A Nanobody Against a Sulfurtransferase TusA Family Protein

The target is a sulfurtransferase TusA family protein, and the sequence used here may be one domain of it. Proteins of this family are small sulfur carriers. The binder is a nanobody, a single antibody domain that meets its target mainly through three loops, CDR1, CDR2 and CDR3. Residues are numbered sequentially along each chain as shown, not by an antibody numbering scheme.

Target sequence: MGEAGEGHGITHRLDVLGFNCPVPVAKTREALEELANGNVLEVLADDPETLQDMPLLIGRGPHALLEVNKEEGEIRFVIEVKA

Starting binder sequence: QVQLQESGGGLVQPGGSLRLSCTASESISSFILIGWYRQISGKERELVARIRIAGNPLDYSDSVKGRFTITRDNTKNTVYLQMNSLKRGDTAVYYCNARVARGIFYHDIWGQGTQVTVSS

Every structure and every outcome described below is computed by a structure prediction model; nothing has been measured in an assay.

In the starting model, the binder meets a mixed surface. Target strands supply His12, Arg13, Leu14, Asp15, Leu41, Glu42 and Leu44, a helix supplies Ala31 and Glu34, and a loop supplies Leu35. The site is therefore greasy in places and acidic in others. From CDR2, Arg50 forms a salt bridge with target Glu74, and Arg52 forms one with target Asp15. From CDR3, Arg99 also pairs with Asp15, Ile104 lies against Ala31 and Glu34, Phe105 sits among His12, Arg13, Ala31, Leu35 and Leu41, and Tyr106 touches Arg13, Leu14, Asp15 and Leu44. Tyr106 also hydrogen-bonds to Glu42, and its backbone pairs with that of Arg13.

The first variant carries two CDR3 mutations, p.Arg99Val and p.Phe105Leu. Arg99 holds target Asp15 by charge, while Phe105 fills the greasy patch around Leu35 and Leu41. It seems that this variant binds the target far less strongly than the starting design, by prediction. The model finds no reliable placement for either new side chain. Valine cannot pair with an acid and leucine is not aromatic, so either loss may contribute. The starting design remains the best so far.

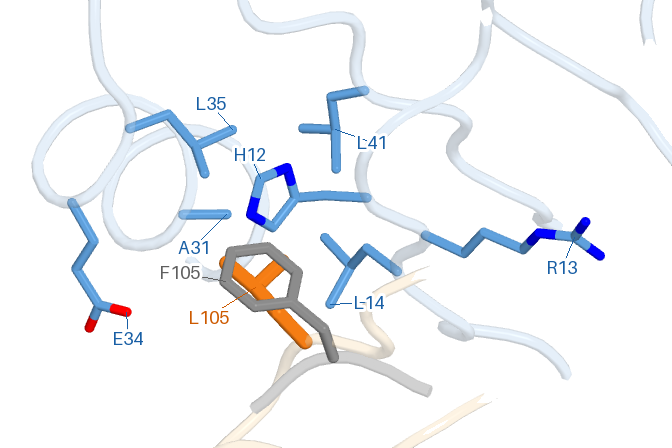
Close-up of p.Phe105Leu with target residues His12, Arg13, Leu14, Ala31, Glu34, Leu35 and Leu41; the old side chain is gray, the new one orange and the target's residues blue. Dashes in these pictures mark polar contacts in a single prediction; the text goes by what most predictions agree on, which may be fewer bonds.

The second variant combines p.Arg50Leu and p.Arg52Lys in CDR2 with p.Arg99Tyr and p.Tyr106Lys in CDR3. The three arginines make salt bridges, Arg50 to target Glu74 and the other two to Asp15, and Tyr106 lies along Arg13, Leu14, Asp15 and Leu44. Against the target, these mutations make for a much worse binder in the model, and the starting design is kept. No dependable contacts can be read for the new residues. Two positive charges disappear from an acidic neighborhood, which may matter, but the four changes cannot be separated.

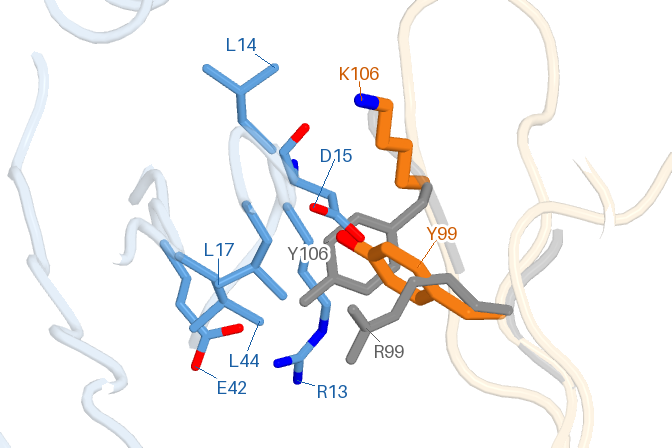
Close-up of p.Tyr106Lys and p.Arg99Tyr, laid onto the earlier design's pose, with target residues Arg13, Leu14, Asp15, Leu17, Glu42 and Leu44.

Next come p.Ile32Phe in CDR1 and p.Arg52Gly in CDR2. Ile32 only grazes target Asp15, whereas Arg52 forms a salt bridge with it. It is through this pair that the binder is modified, and its predicted affinity for the target falls steeply. The starting design is still the best design so far. The new side chains have no trustworthy position in the model. Glycine has no side chain with which to answer Asp15, a plausible reason, though p.Ile32Phe may share the blame.

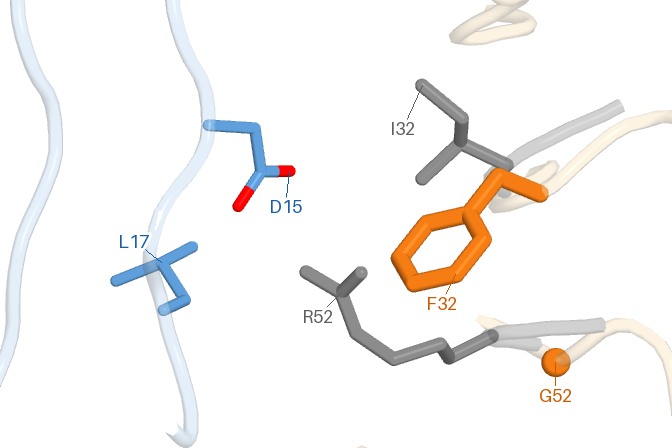
Close-up of p.Arg52Gly and p.Ile32Phe, laid onto the earlier design's pose, with target residues Asp15 and Leu17.

A single mutation follows, p.Arg99Leu in CDR3. It replaces the arginine that both lies against target Asp15 and pairs with its charge. Binding was evaluated for p.Arg99Leu, which, by prediction, hurt binding badly; the starting design stays in place. The model no longer gives a clear interface at this position. Leucine keeps some bulk but carries no charge, so the lost attraction to Asp15 is the likely reason, and here no other mutation clouds the reading.

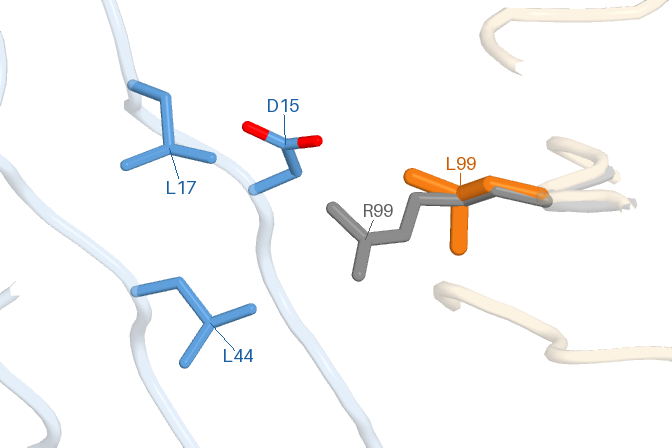
Close-up of p.Arg99Leu, laid onto the earlier design's pose, with target residues Asp15, Leu17 and Leu44.

The next variant brings together p.Arg52Lys, p.Arg99Gly, p.Phe105Tyr and p.Tyr106His. The two arginines pair with target Asp15, Phe105 occupies the patch between His12 and Leu41, and Tyr106 touches Arg13, Leu14, Asp15 and Leu44. It seems that this variant binds the target far less strongly than the best design so far, which is still the start; this too is a prediction. None of the replacements is placed reliably. Glycine at 99 removes a charge facing Asp15, which may weigh heavily, but the design cannot show which mutation does the harm.

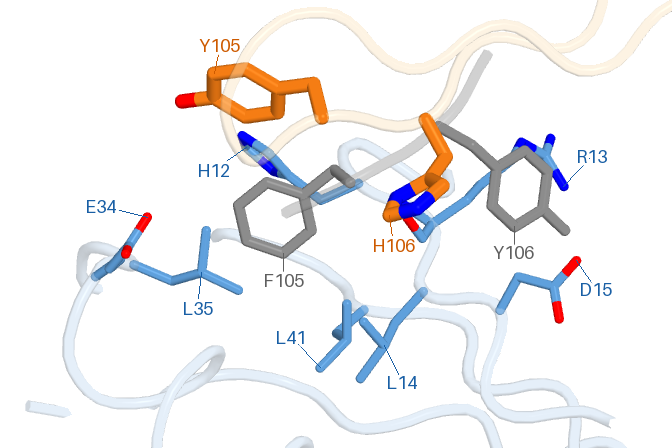
Close-up of p.Tyr106His and p.Phe105Tyr, laid onto the earlier design's pose, with target residues His12, Arg13, Leu14, Asp15, Glu34, Leu35 and Leu41.

In CDR2, p.Ala54Arg is tried alone. Ala54 makes no steady contact with the target. Against the target, p.Ala54Arg makes for a better binder, according to the model, and it is carried forward as the best design so far. The Arg54 side chain hydrogen-bonds to the backbone of target Asp15 and Leu17, forms a salt bridge with Asp15 and lies against Phe19. In CDR3, Ile104 now touches Glu30 rather than Glu34. A long, positively charged side chain probably suits this spot because it can reach an acid that a small alanine cannot.

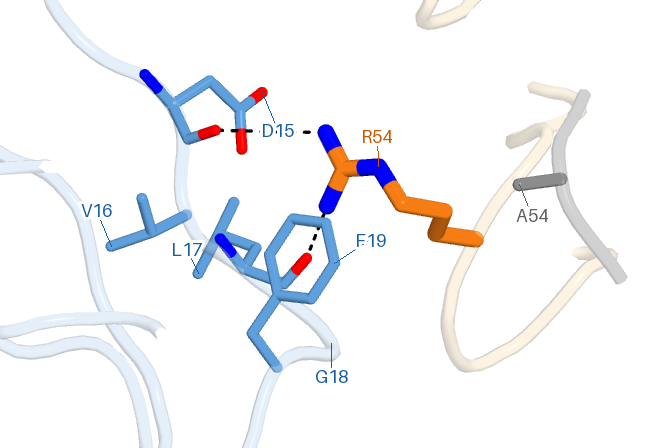
Close-up of p.Ala54Arg, with the old binder laid onto the new pose, and target residues Asp15, Val16, Leu17, Gly18 and Phe19.

On that design, p.Arg50Ser in CDR2 is joined with p.Arg102Glu in CDR3. Arg50 forms the salt bridge with target Glu74, and Arg102 has no steady contact. It is through these two mutations that the binder is modified, and its affinity for the target rises in the prediction. Both are carried forward. Neither Ser50 nor Glu102 holds a target residue, though Phe105 now also meets Glu34. The contacts do not really explain the gain; they suggest only that the Glu74 salt bridge is dispensable in this setting.

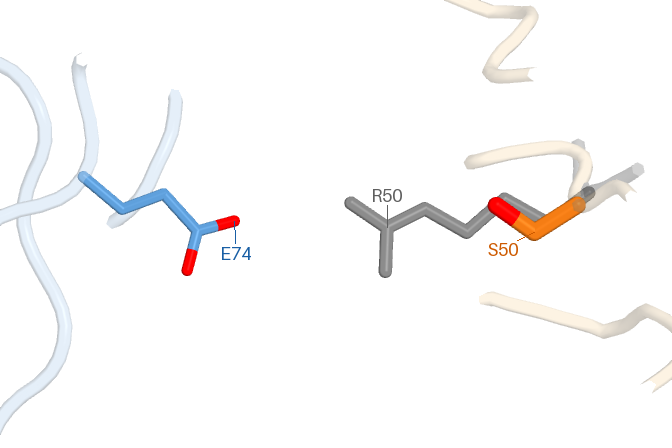
Close-up of p.Arg50Ser with target residue Glu74.

Four mutations away from the contact surface come next: p.Ser29Asp in CDR1, p.Leu58Ile in CDR2, and p.Ala101Pro and p.His107Thr in CDR3. None of the old residues touches the target steadily. Binding was evaluated for this set, which helped binding, as far as the model can tell, and all four are carried forward. None of the new residues gains a steady contact either. The contacts leave the improvement unexplained, and no one mutation can be given the credit.

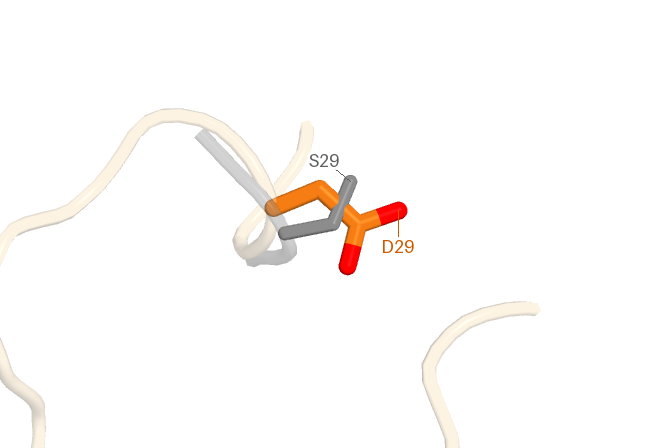
Close-up of p.Ser29Asp, with no target residue close enough to be drawn.

The next variant pairs p.Ile32Tyr in CDR1 with p.Arg54Asn in CDR2. In the best design so far, Ile32 lies against target Asp15, and the contact now listed for Arg54 is with Phe19. It seems that this variant binds the target far less strongly than the running best, again by prediction, so neither mutation is kept. Tyr32 merely brushes Asp15 and Asn54 has no steady partner. Ile104 moves from Glu30 to Glu34, and Phe105 loses Glu34. Asparagine is shorter than arginine and uncharged, which may explain part of the loss.

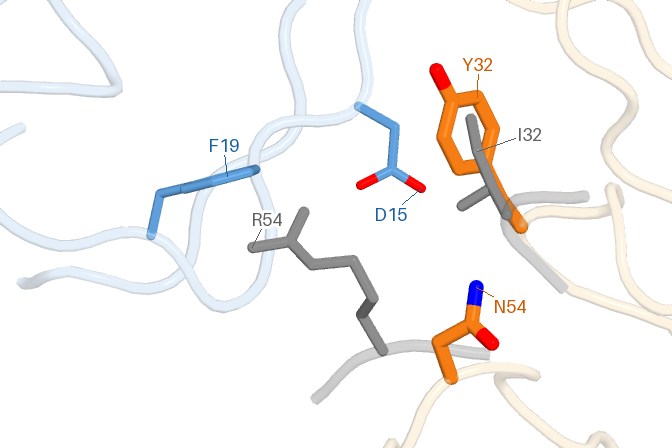
Close-up of p.Ile32Tyr and p.Arg54Asn with target residues Asp15 and Phe19.

Position 99 in CDR3 is changed by itself once more, with p.Arg99Tyr. Arg99 still rests on target Asp15 and forms a salt bridge with it. Against the target, p.Arg99Tyr makes for a far worse binder in the model, and Arg99 is retained. No firm contacts can be assigned to Tyr99. Tyrosine is large and polar at its tip but lacks a positive charge, so bulk alone probably cannot replace the pairing with Asp15.

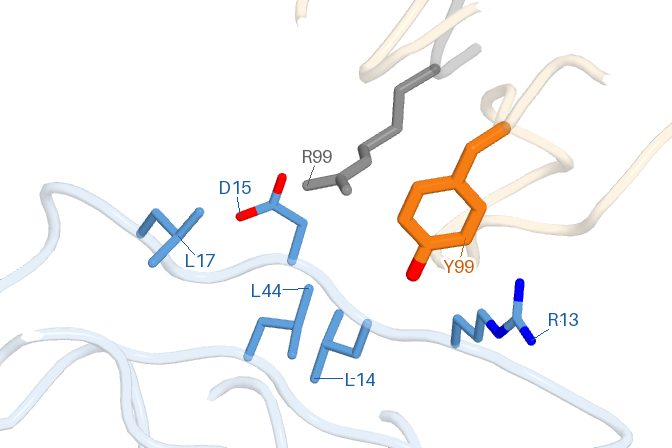
Close-up of p.Arg99Tyr with target residues Arg13, Leu14, Asp15, Leu17 and Leu44.

Four CDR3 mutations are then made together: p.Arg99Asn, p.Ile104Tyr, p.Phe105Val and p.Tyr106Trp. Arg99 pairs with target Asp15, Ile104 lies on Lys27, Glu30 and Ala31, Phe105 spans His12 to Leu41, and Tyr106 covers Arg13, Leu14 and Asp15. It is through these mutations that the binder is modified, and its predicted affinity for the target drops sharply. The best design so far is unchanged. The model cannot place the new residues with any certainty. Asparagine's lack of charge may be one cause among several.

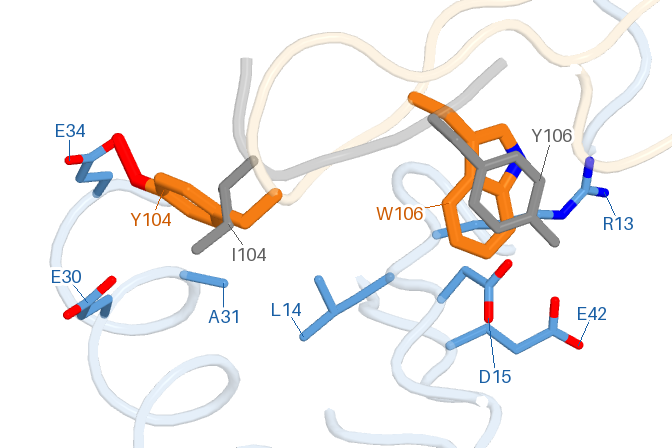
Close-up of p.Tyr106Trp and p.Ile104Tyr with target residues Arg13, Leu14, Asp15, Glu30, Ala31, Glu34 and Glu42.

Another set joins p.Ile34Met in CDR1 to p.Ser50Arg, p.Gly55Leu and p.Pro57Ser in CDR2. None of the four old residues has a steady target contact. Binding was evaluated for this set, which hurt binding, in the model's estimate, though less drastically than the CDR3 changes just described. It is set aside. Arg50 regains a salt bridge with target Glu74, and Leu55 skims Leu17 and Gly18, while Met34 and Ser57 touch nothing steadily. The contacts do not explain the decline; the recovered salt bridge is simply not enough to prevent it.

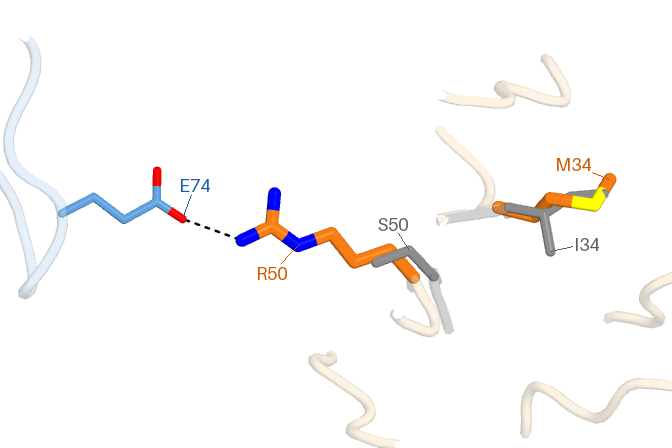
Close-up of p.Ser50Arg and p.Ile34Met with target residue Glu74.

The following variant contains p.Arg52Met in CDR2 and p.Ile104Phe, p.Phe105His and p.Tyr106Met in CDR3. Arg52 pairs with target Asp15 and also lies against Leu17; the three CDR3 residues cover the helix around Ala31, the greasy patch and the strand at Arg13 to Asp15. It seems that this variant binds the target much less strongly than the running best, by prediction, and it is not adopted. Its interface cannot be read reliably. Methionine cannot make the charge pair of Arg52, one possible reason among four mutations.

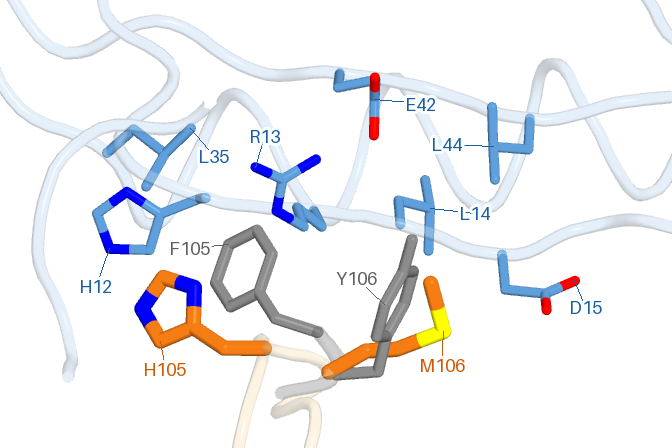
Close-up of p.Phe105His and p.Tyr106Met, laid onto the earlier design's pose, with target residues His12, Arg13, Leu14, Asp15, Leu35, Glu42 and Leu44.

Next, p.Ile32Arg in CDR1 is combined with p.Gly103Asp, p.Ile104Tyr and p.Phe105Gly in CDR3. Ile32 rests on target Asp15, Gly103 makes no steady contact, Ile104 touches Lys27, Glu30 and Ala31, and Phe105 fills its greasy patch. Against the target, the combination makes for a far worse binder in the model, and the running best stands. No contact of the new residues is dependable. Glycine leaves nothing to fill the space of Phe105, a likely part of the problem, although the other three mutations may add to it.

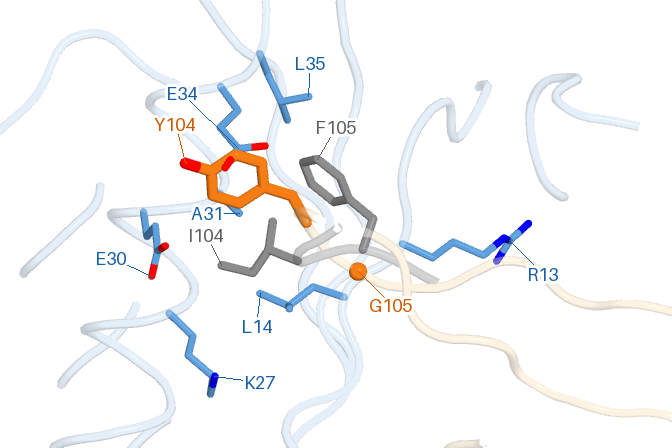
Close-up of p.Phe105Gly and p.Ile104Tyr, laid onto the earlier design's pose, with target residues Arg13, Leu14, Lys27, Glu30, Ala31, Glu34 and Leu35.

Two mutations follow, p.Ile32Tyr in CDR1 and p.Ile104Arg in CDR3. Ile32 lies against target Asp15, and Ile104 against the helix residues Lys27, Glu30 and Ala31. It is through this pair that the binder is modified, and its affinity for the target falls heavily in the prediction. Both isoleucines are kept. The model gives no settled position for Tyr32 or Arg104. Arginine gives up isoleucine's greasy character beside Ala31 and brings a positive charge near Lys27, which may be unfavorable, but p.Ile32Tyr could also be responsible.

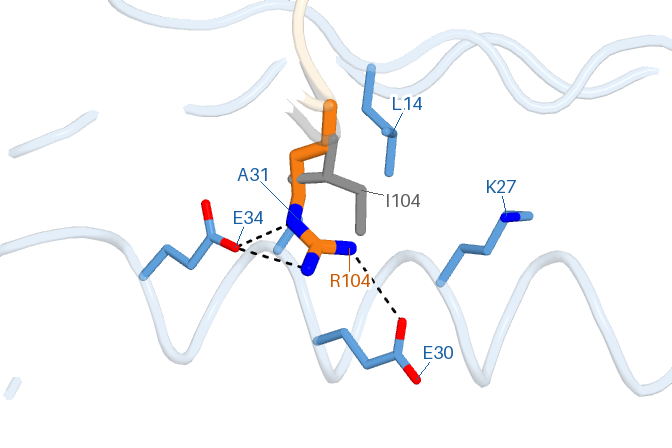
Close-up of p.Ile104Arg with target residues Leu14, Lys27, Glu30, Ala31 and Glu34.

Position 105 in CDR3 is now tested alone with p.Phe105Trp. Phe105 touches target His12, Arg13, Ala31, Glu34, Leu35 and Leu41. Binding was evaluated for p.Phe105Trp, which hurt binding severely, by the model's account, and Phe105 stays. The model does not place Trp105 convincingly. Tryptophan is aromatic and greasy too, but larger, so the space around Phe105 may be too limited for it.

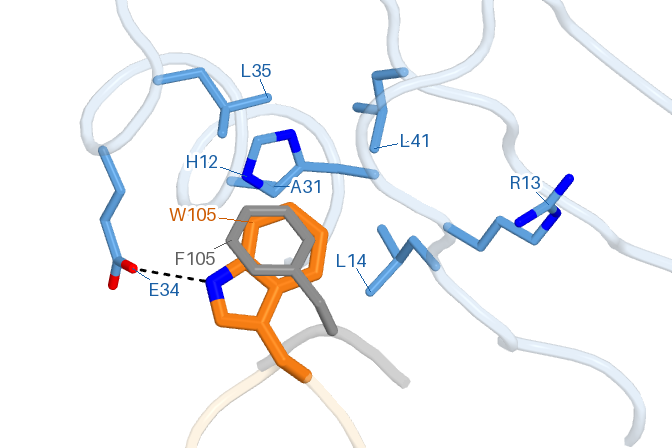
Close-up of p.Phe105Trp with target residues His12, Arg13, Leu14, Ala31, Glu34, Leu35 and Leu41.

The same position changes again in p.Phe105Thr, this time together with p.Arg99Asn. Phe105 supplies the aromatic contact with the patch, and Arg99 the salt bridge to target Asp15. It seems that this variant binds the target far less strongly than the best design so far, as predicted, and it is dropped. Neither replacement has a trustworthy placement. Threonine is small and polar, and asparagine is uncharged, so both parts of the interface probably suffer, in proportions that cannot be told.

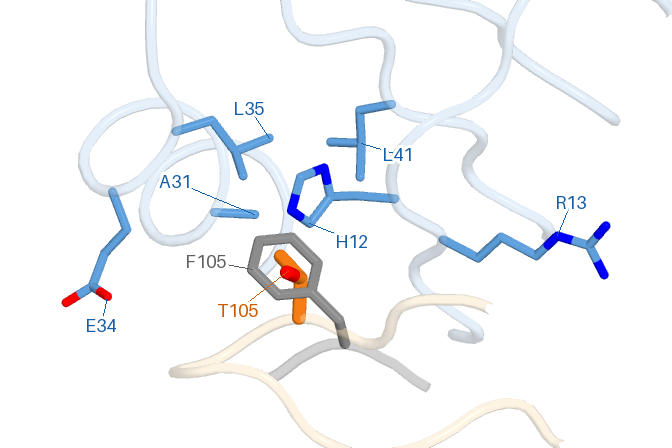
Close-up of p.Phe105Thr with target residues His12, Arg13, Ala31, Glu34, Leu35 and Leu41.

The next variant has p.Arg54Gln in CDR2 with p.Arg99Ser, p.Phe105Tyr and p.Tyr106Lys in CDR3. Arg54 lies against target Phe19, Arg99 pairs with Asp15, Phe105 sits in its patch, and Tyr106 touches Arg13, Leu14 and Asp15. Against the target, these mutations make for a much worse binder, so the model indicates, and none is kept. The new contacts are too uncertain to describe. Both lost arginines leave less positive charge near Asp15, a reasonable but partial explanation.

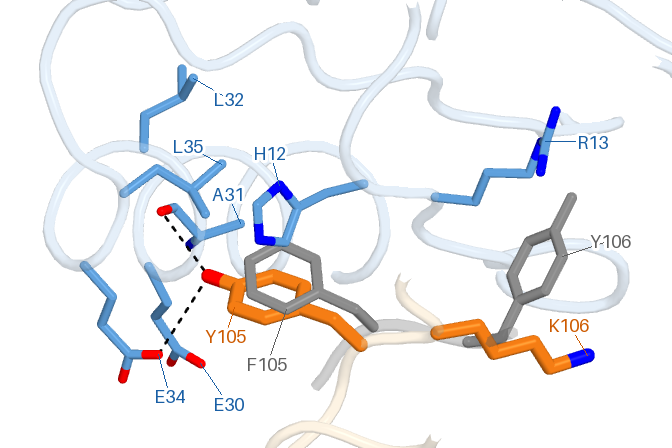
Close-up of p.Phe105Tyr and p.Tyr106Lys with target residues His12, Arg13, Glu30, Ala31, Leu32, Glu34 and Leu35.

Another variant unites p.Ile32Val, p.Arg54Tyr, p.Phe105Ser and p.Tyr106Phe. Ile32 rests on target Asp15, Arg54 on Phe19, Phe105 on the greasy patch, and Tyr106 on Arg13, Leu14 and Asp15. It is through these four mutations that the binder is modified, and its predicted affinity for the target falls by a large margin. The running best is retained. The replacements cannot be located reliably. Serine is far smaller than phenylalanine and polar, which may leave the patch poorly covered, but the other mutations are not cleared.

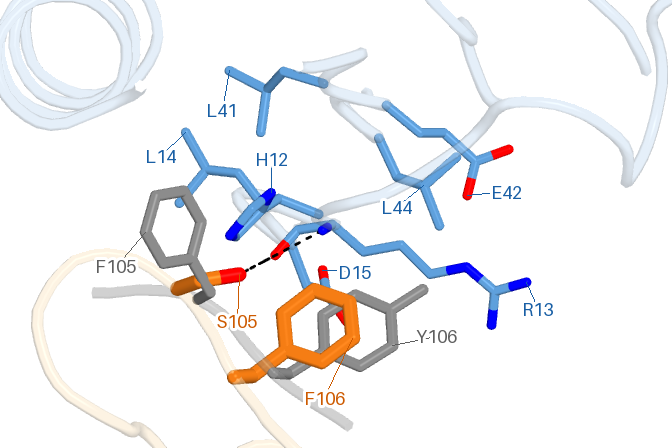
Close-up of p.Tyr106Phe and p.Phe105Ser with target residues His12, Arg13, Leu14, Asp15, Leu41, Glu42 and Leu44.

The best design overall is thus the one completed by p.Ser29Asp, p.Leu58Ile, p.Ala101Pro and p.His107Thr, added to p.Ala54Arg, p.Arg50Ser and p.Arg102Glu. It is predicted to bind far better than the start, with moderate confidence in its modelled interface.

Final binder sequence: QVQLQESGGGLVQPGGSLRLSCTASESIDSFILIGWYRQISGKERELVASIRIRGNPIDYSDSVKGRFTITRDNTKNTVYLQMNSLKRGDTAVYYCNARVPEGIFYTDIWGQGTQVTVSS

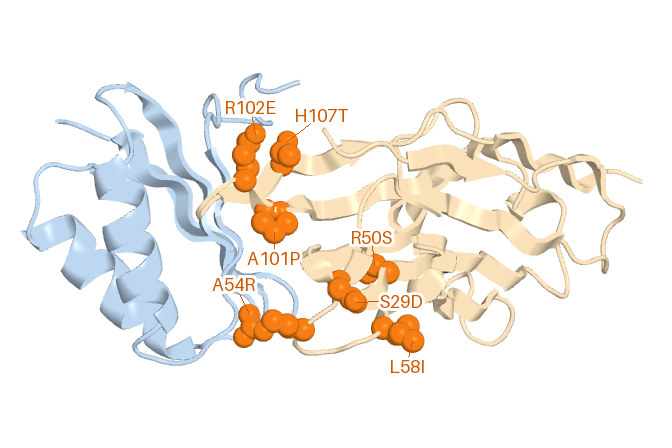
The whole final complex, with the target in pale blue, the binder in pale orange and the side chains that differ from the start as orange spheres.

What this target wants, as far as the predictions go, is positive charge around Asp15 and a well-fitted greasy contact beside it. Binder position 99 favors arginine: leucine and tyrosine each fail alone, and valine, glycine, asparagine and serine fail in combinations. Position 54 also favors arginine over alanine, while its other replacements were tried only in company. Arg52 pairs with Asp15 too and looks worth keeping, but its role was never isolated.

Position 105 favors phenylalanine. Tryptophan alone is predicted to be much worse, and smaller or more polar residues do badly in combinations, so both size and greasiness seem to matter. Ile104 on the target's helix, Tyr106 along the strand from Arg13 to Asp15, and Ile32 against Asp15 are best left as they are, though every change there came with others and the evidence is weaker.

The salt bridge from position 50 to Glu74 appears unnecessary, since the design improves when it is lost alongside p.Arg102Glu. Gains can also come from residues that touch nothing, for reasons the contacts do not reveal. The predictions favor avoiding uncharged residues at 99, any tested substitute for Phe105, and sweeping changes to several CDR3 contact residues at once.